A leucine on a loop of the target sits among several side chains of the starting nanobody. The target is a retropepsins domain-containing protein from Candidatus Hakubella thermalkaliphila, possibly just one domain of it. All structures and binding effects here are computed and would need confirming by experiment.

Target sequence: MAYESKYDSDNFKPPAPIIRCSVSNPASPLKTEPVTVIGLVDSGAGITCIPLEVIRELDLKPVDVRTIYAYDGTGERKVIYSAGVHLPTSESPIIRVVGTEDDHALIGRDILNKWKLILNGPQEQLIVE

Starting nanobody: QVQLQESGGGLVQAGGSLRLSCAASGTILGILAMGWYRQAPGKERELVAGIFRRGNTEYADSVKGRFTISRDNAKNTVYLQMNSLKPEDTAVYYCAVRALENVENPEFGLYWGQGTQVTVSS

This is the structural model for those sequences.
Amino acid sequence: MAYESKYDSDNFKPPAPIIRCSVSNPASPLKTEPVTVIGLVDSGAGITCIPLEVIRELDLKPVDVRTIYAYDGTGERKVIYSAGVHLPTSESPIIRVVGTEDDHALIGRDILNKWKLILNGPQEQLIVE
Amino acid sequence: QVQLQESGGGLVQAGGSLRLSCAASGTILGILAMGWYRQAPGKERELVAGIFRRGNTEYADSVKGRFTISRDNAKNTVYLQMNSLKPEDTAVYYCAVRALENVENPEFGLYWGQGTQVTVSS
Repeated sequence: MAYESKYDSDNFKPPAPIIRCSVSNPASPLKTEPVTVIGLVDSGAGITCIPLEVIRELDLKPVDVRTIYAYDGTGERKVIYSAGVHLPTSESPIIRVVGTEDDHALIGRDILNKWKLILNGPQEQLIVE
Repeated sequence: QVQLQESGGGLVQAGGSLRLSCAASGTILGILAMGWYRQAPGKERELVAGIFRRGNTEYADSVKGRFTISRDNAKNTVYLQMNSLKPEDTAVYYCAVRALENVENPEFGLYWGQGTQVTVSS
């Protein structure tokens, strides 16, 4: 069954494809309440990013440090966390994520490549089949 | 709307074993985690063990090595195998489930069973 949502024009200009998601601490599956955030669909991102405030609220612990490369080839060392990322389109995978200073998540190709994703700009509609 | 049915409590001598079961039923949109809390008289309810849908587990320090949590995802059932029981394990054990309340704005609520008494005599 397909998932559909409207682009978000309140927080993004021009309007952007978003999916609401919930983030959990895999080391504390019952005790720690998951946190819901807006996830921006970002095919330019190779790895999914979670707001640093959410990482702190969930008390996610670093699991690695890696160099993450920008489009221009420059590298930056980033702390890696293990997080449960729950989307209406998929089961609740535990994946490796990096932090962002933005207040929304970036849903990257680590997730997006598993989908048949349609970004219908004229209708401002996102569809996952 | 998630309903939880616990079973397997009772009276046992110190050093003995019990196995608790809890089945989730009703309107289930998705279960993130299942597990057990316990509450002894005059104490706060505390986590005993929890299990993520993909097998990640957590345990209270006081039960590590003695208790084992497992789940059957097809039956939405969680089990707690309690070995080497001690009098301090005496409590009401509550099944707990963190389950999806809304698919599109995915939020998870925490649901509780009625509790089952475990009594460990010395």

Numbering is sequential along each chain, with no antibody scheme. That leucine, the target's Leu30, meets the binder's Ala33, Tyr37 and Leu47, while binder loop CDR3 reaches the target strand around Ser22. Each step mutates the current lead, the best design so far.

## Step 1: position 56

Judge Asn56→Ile in CDR2: does predicted binding drop?

Result: No, it climbs, and this variant becomes the current lead. Asn56 only grazes the target's Pro26, Pro29 and Ile94, whereas isoleucine settles against Pro26, plausibly a better partner for that nonpolar ring. The binder's Arg53 also trades its salt bridge with target Glu91 for contact with Ile94 and a hydrogen bond to the Ser92 backbone.

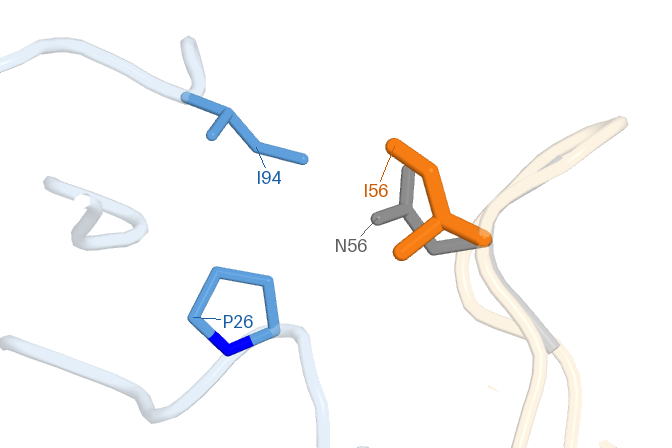
Asn56→Ile near the target's Pro26 and Ile94, with the old side chain gray, the new one orange and target residues blue. Here and below, any dashes link polar atoms that lie close in one sampled model; only those that persist from model to model count as bonds in the text.

## Step 2: position 32

Does Leu32→Tyr in CDR1 strengthen predicted binding?

Result: No, it gets weaker. Tyrosine keeps leucine's contact with the target's His86 and adds Ser24 and Pro34. However, the binder's Arg53 loses Ser92 and Ile94, and its Arg98 loses Glu33, suggesting that the larger ring unsettles contacts elsewhere.

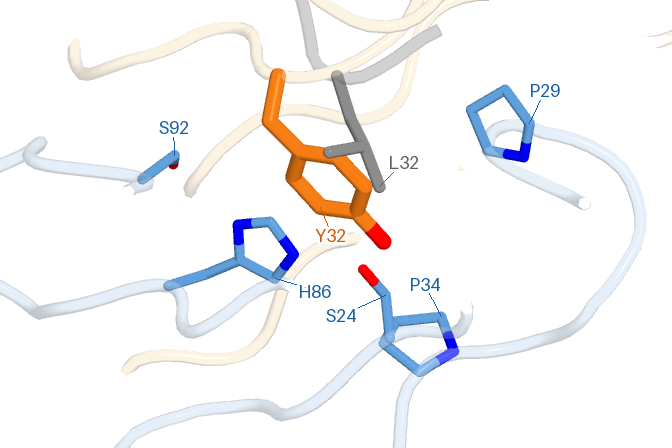
Leu32→Tyr with the target's Ser24, Pro29, Pro34, His86 and Ser92.

## Step 3: position 105

Is Asn105→Ile in CDR3 a predicted improvement or regression?

Result: Neither; it performs on par, and the current lead stays. Isoleucine still rests against the target's Arg20 but cannot make asparagine's hydrogen bond to it, so that bond appears dispensable.

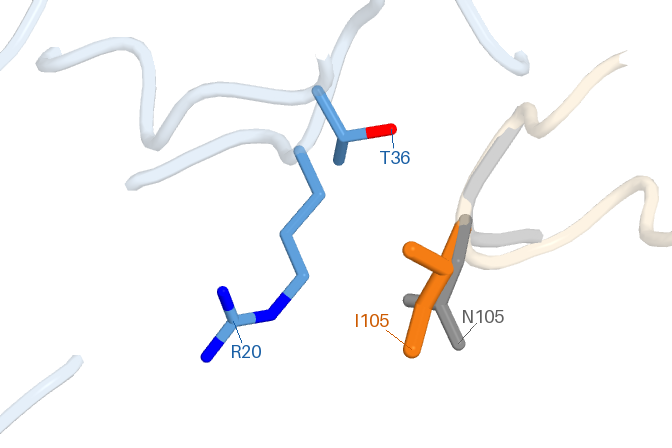
Asn105→Ile beside the target's Arg20 and Thr36.

## Step 4: position 97

Judge Val97→Leu in CDR3: does modelled binding drop?

Result: Yes, sharply. Valine just brushes the target's Leu30. With leucine, the nanobody adopts a different pose, and this residue has no steady target contact. The longer side chain may fit poorly, though the contacts do not show why.

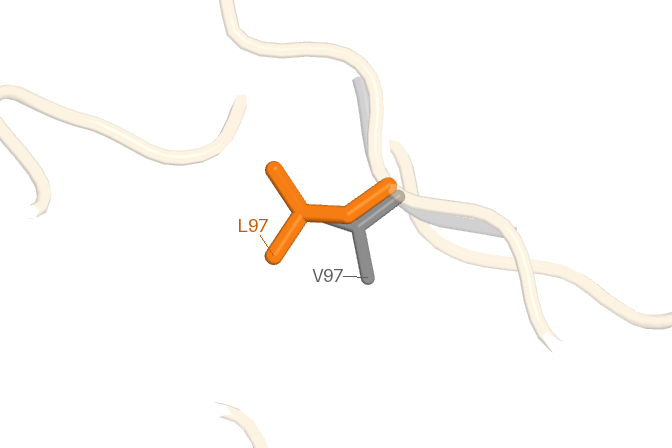
Val97→Leu, with the old binder laid onto the new pose and no target residue close enough to draw.

## Step 5: positions 35 and 106

Do Gly35→Arg in CDR1 and Pro106→Asn in CDR3 strengthen predicted binding?

Result: No, it gets far weaker, and no reliable binding geometry emerges. In the current lead, Gly35 skims the target's Leu30. Pro106 lies against Arg20, Cys21 and Pro88, and its backbone hydrogen-bonds to Ser22. Crowding by arginine or the loss of a nonpolar ring could each be responsible.

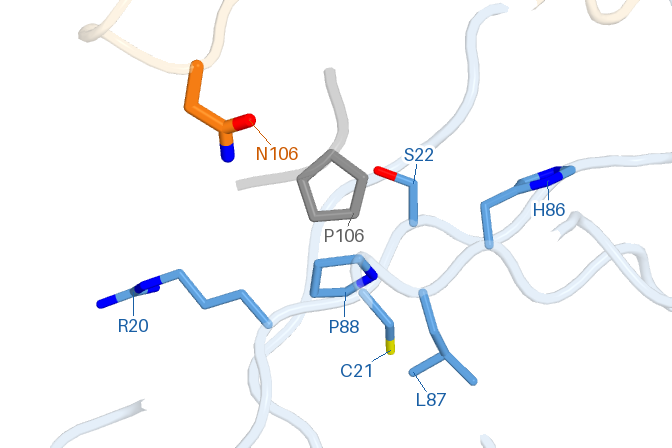
Pro106→Asn laid onto the earlier pose, with the target's Arg20, Cys21, Ser22, His86, Leu87 and Pro88.

## Step 6: position 98

For predicted binding, is Arg98→Lys in CDR3 an improvement or a regression?

Result: A large regression, leaving the pose uncertain. Arginine hydrogen-bonds to the backbone of the target's Leu30 and lies along Glu33 and Pro34. Lysine keeps the charge, so arginine's reach and flat hydrogen-bonding tip probably matter.

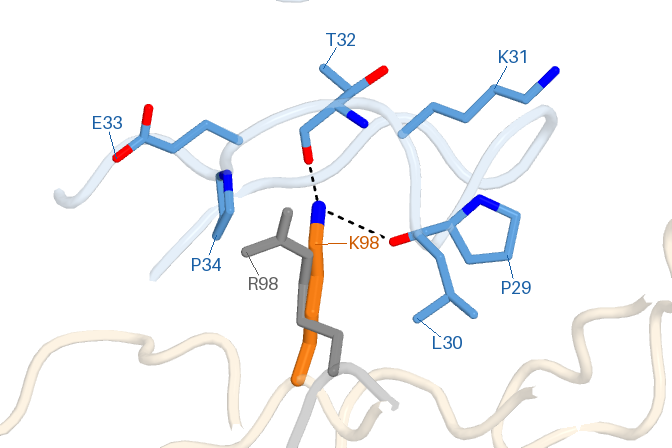
Arg98→Lys beside the target loop from Pro29 to Pro34.

## Step 7: position 58

Judge Glu58→Pro in CDR2: does computed binding drop?

Result: Yes, steeply, and the nanobody cannot be placed reliably. Glutamate hydrogen-bonds to the target's Ser28 and nestles against it and Pro29. Proline cannot supply that bond and may also distort the binder's backbone.

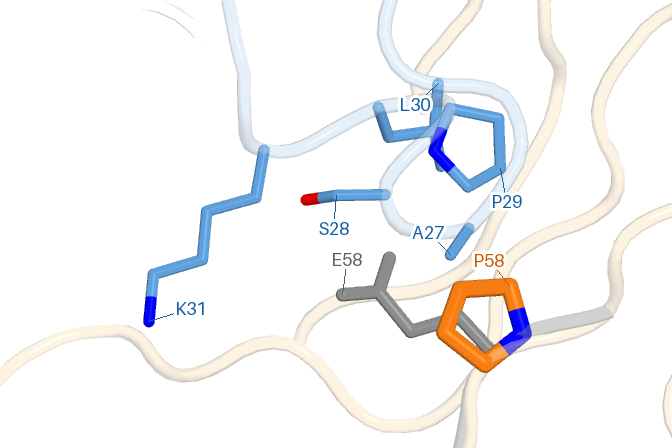
Glu58→Pro laid onto the earlier pose, with the target's Ala27 through Lys31.

## Step 8: positions 58 and 98

Do Glu58→Thr in CDR2 and Arg98→Asn in CDR3 strengthen predicted binding?

Result: No, it gets much weaker, with no dependable pose. Both replacements are polar but shorter, and may fall short of the target's Ser28 and Leu30 backbone, respectively. Their separate effects are unknown.

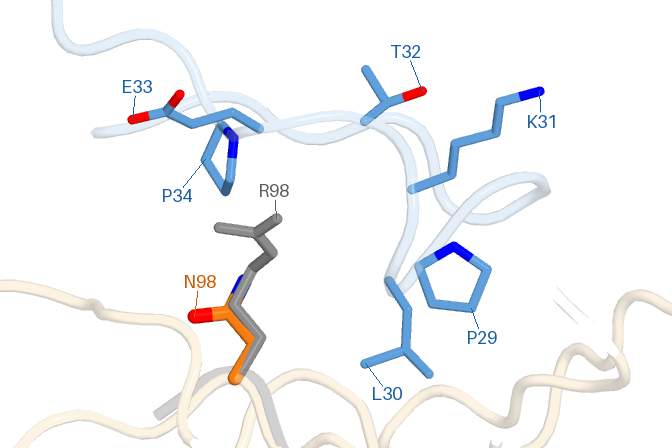
Arg98→Asn laid onto the earlier pose, with the target's Pro29 through Pro34.

## Step 9: positions 105 and 106

Is Asn105→Ser with Pro106→Val, both in CDR3, a predicted improvement or regression?

Result: An improvement, and both mutations enter the current lead. Serine gives up the hydrogen bond to the target's Arg20, only grazing it and Thr36. Valine keeps proline's backbone bond to Ser22 and its contacts with Cys21 and Pro88, exchanging Arg20 for closer contact with Ser22 and His86. A branched nonpolar side chain may fill this spot better, but neither mutation is tested alone.

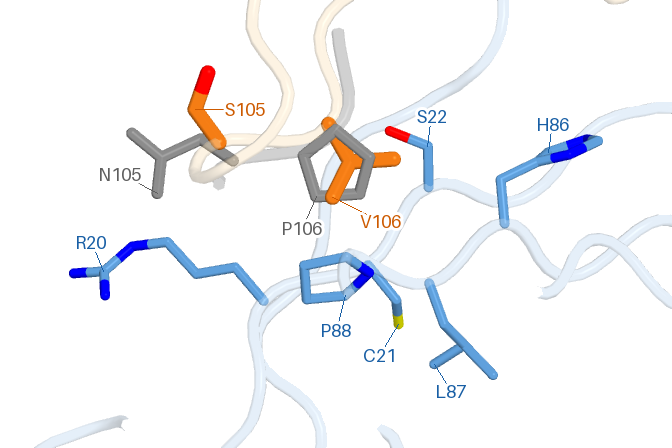
Pro106→Val and Asn105→Ser with the target's Arg20, Cys21, Ser22, His86, Leu87 and Pro88.

## Step 10: positions 98 and 108

Judge Arg98→Val with Phe108→Met, both in CDR3: does predicted binding drop?

Result: Yes, heavily, and the pose is unresolved. Valine cannot make arginine's hydrogen bond to the target's Leu30, and methionine removes a ring lying against Ser22, Pro34 and His86. Since even lysine is poorly tolerated at 98, methionine's share is unclear.

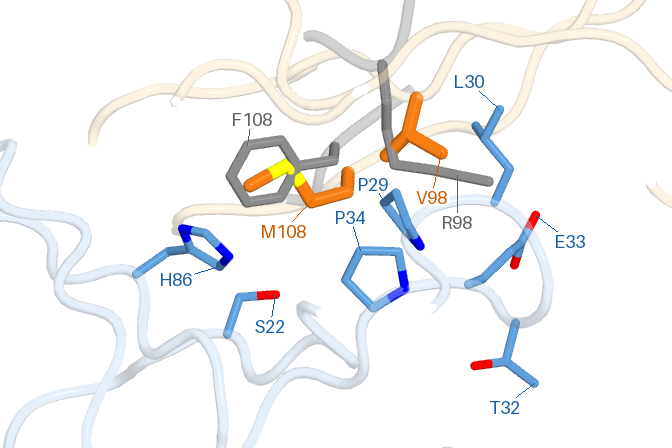
Arg98→Val and Phe108→Met with target residues including Ser22, Leu30, Pro34 and His86.

## Step 11: position 106

Does Val106→Ile in CDR3 strengthen modelled binding?

Result: No, it gets weaker. Both residues touch the target's Cys21, Ser22, His86 and Pro88 and make the same backbone bond. The contacts do not explain the loss; the extra carbon may be slightly too much for the space.

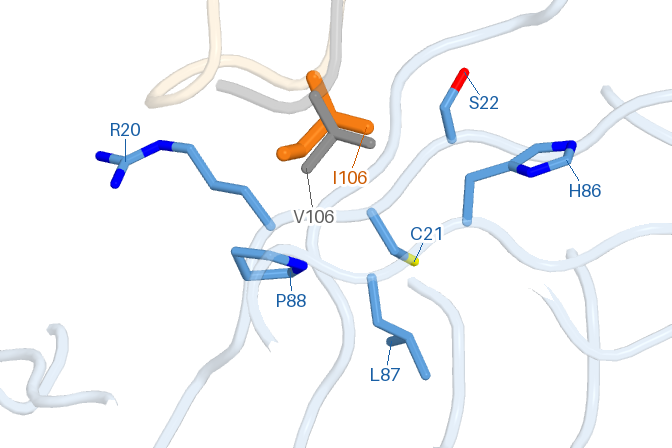
Val106→Ile with the target's Arg20, Cys21, Ser22, His86, Leu87 and Pro88.

## Step 12: position 35

For predicted binding, is Gly35→Lys in CDR1 an improvement or a regression?

Result: A large regression, without a trustworthy pose. Glycine likely leaves room for the target's Leu30, where a long, charged side chain would intrude. That would also fit the arginine variant in step 5.

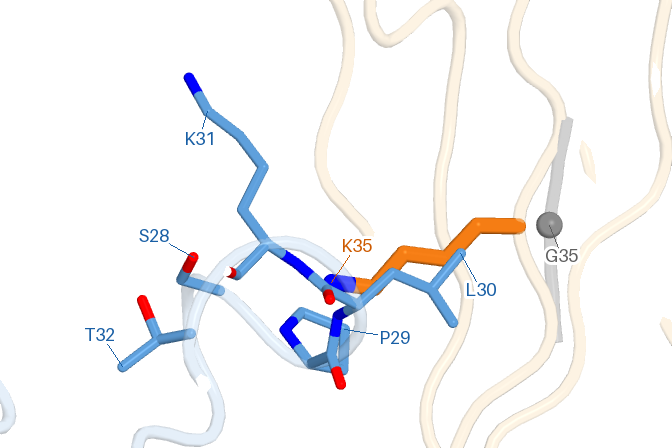
Gly35→Lys laid onto the earlier pose, with the target's Ser28 through Thr32.

## Step 13: position 97

Judge Val97→Thr in CDR3: does computed binding drop?

Result: No, it holds steady, and valine stays. Threonine brushes the target's Leu30 as valine does, and the binder's Leu32 gains contact with Pro29. Threonine resembles valine in shape while leucine does not, so shape seems to matter more than polarity here.

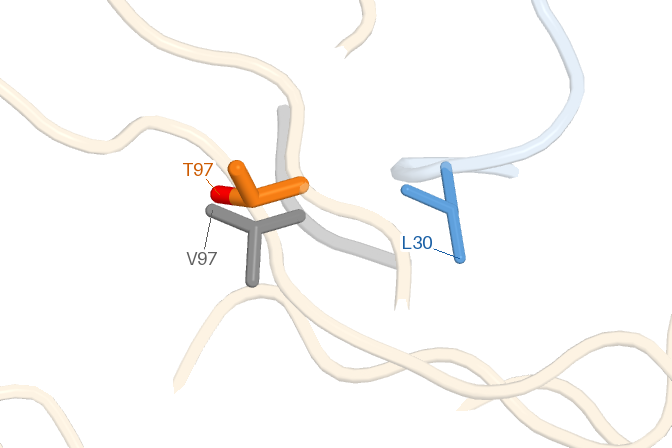
Val97→Thr beside the target's Leu30.

## Step 14: positions 32 and 50

Do Leu32→Tyr in CDR1 and Gly50→Thr in CDR2 strengthen predicted binding?

Result: No, it gets weaker. Tyrosine adds the target's Ser24 and Pro29 to His86, and threonine presses against Pro29 and Leu30, which glycine hardly reaches. But the binder's Leu47 loses Leu30, Ile56 loses Pro26, and Arg53 loses its bond to Ser92. Added bulk may displace existing contacts, although tyrosine is already unfavorable without threonine.

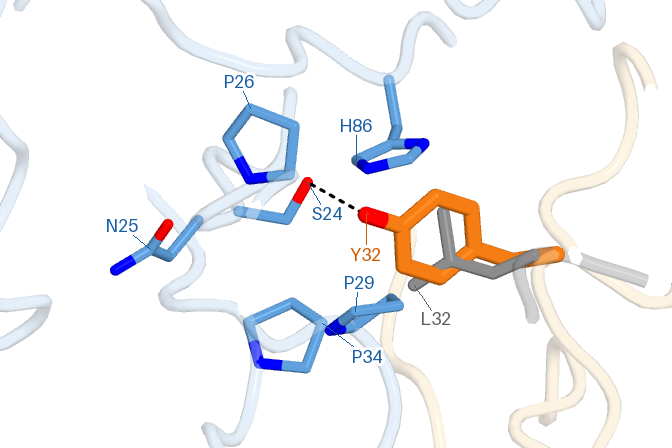
Leu32→Tyr with the target's Ser24, Asn25, Pro26, Pro29, Pro34 and His86.

## Step 15: positions 52 and 54

Is Phe52→Asn with Arg54→Tyr, both in CDR2, a predicted improvement or regression?

Result: An improvement, and the pair joins the current lead. Phe52 touches the target's Pro26, Pro29, His86 and Ile94; asparagine keeps Pro29 and hydrogen-bonds to the Pro26 backbone. Arg54 has no lasting target contact, whereas tyrosine takes over Arg53's contact with Ile94 and bond to the Ser92 backbone. The binder's Glu58 also gains bonds to the Leu30 and Lys31 backbones. The gain may come from a closer polar fit, but it cannot be assigned to either mutation.

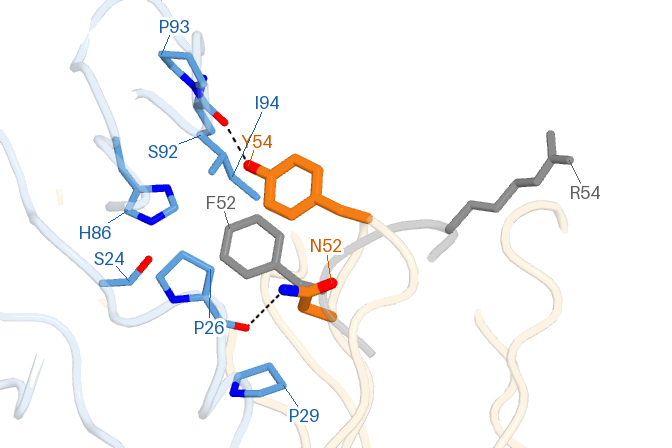
Phe52→Asn and Arg54→Tyr with target residues including Pro26, Pro29, Ser92 and Ile94.

## What the target wants

The best design carries Phe52→Asn, Arg54→Tyr, Asn56→Ile, Asn105→Ser and Pro106→Val. It is predicted to bind far better than the start, with a confidently modelled interface.

Final nanobody: QVQLQESGGGLVQAGGSLRLSCAASGTILGILAMGWYRQAPGKERELVAGINRYGITEYADSVKGRFTISRDNAKNTVYLQMNSLKPEDTAVYYCAVRALENVESVEFGLYWGQGTQVTVSS

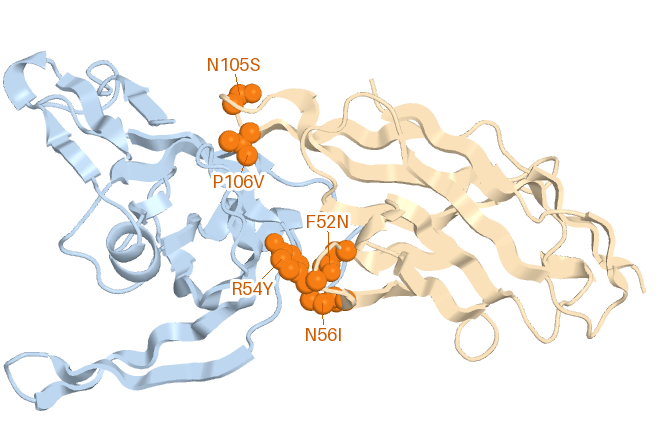
The final complex, with the target pale blue, the binder pale orange and side chains that differ from the start as orange spheres.

The predictions favor a binder that cradles the target's Leu30 with nonpolar surfaces, here Ala33, Tyr37, Leu47 and Ala96, while Glu58 and Arg98 hydrogen-bond to that loop's backbone. In CDR2, they favor nonpolar Ile56 against target Pro26, plus the pairing of small, polar Asn52 with aromatic Tyr54, which reaches Ser92 and Ile94. Around the target's Ser22 and His86, they favor compact Val106, in a design that pairs it with Ser105 and retains Phe108 and Leu32.

They disfavor replacing the binder's Arg98 or Glu58, placing long, charged residues at 35, and enlarging positions 32, 97 or 106, even when the extra bulk makes new contacts.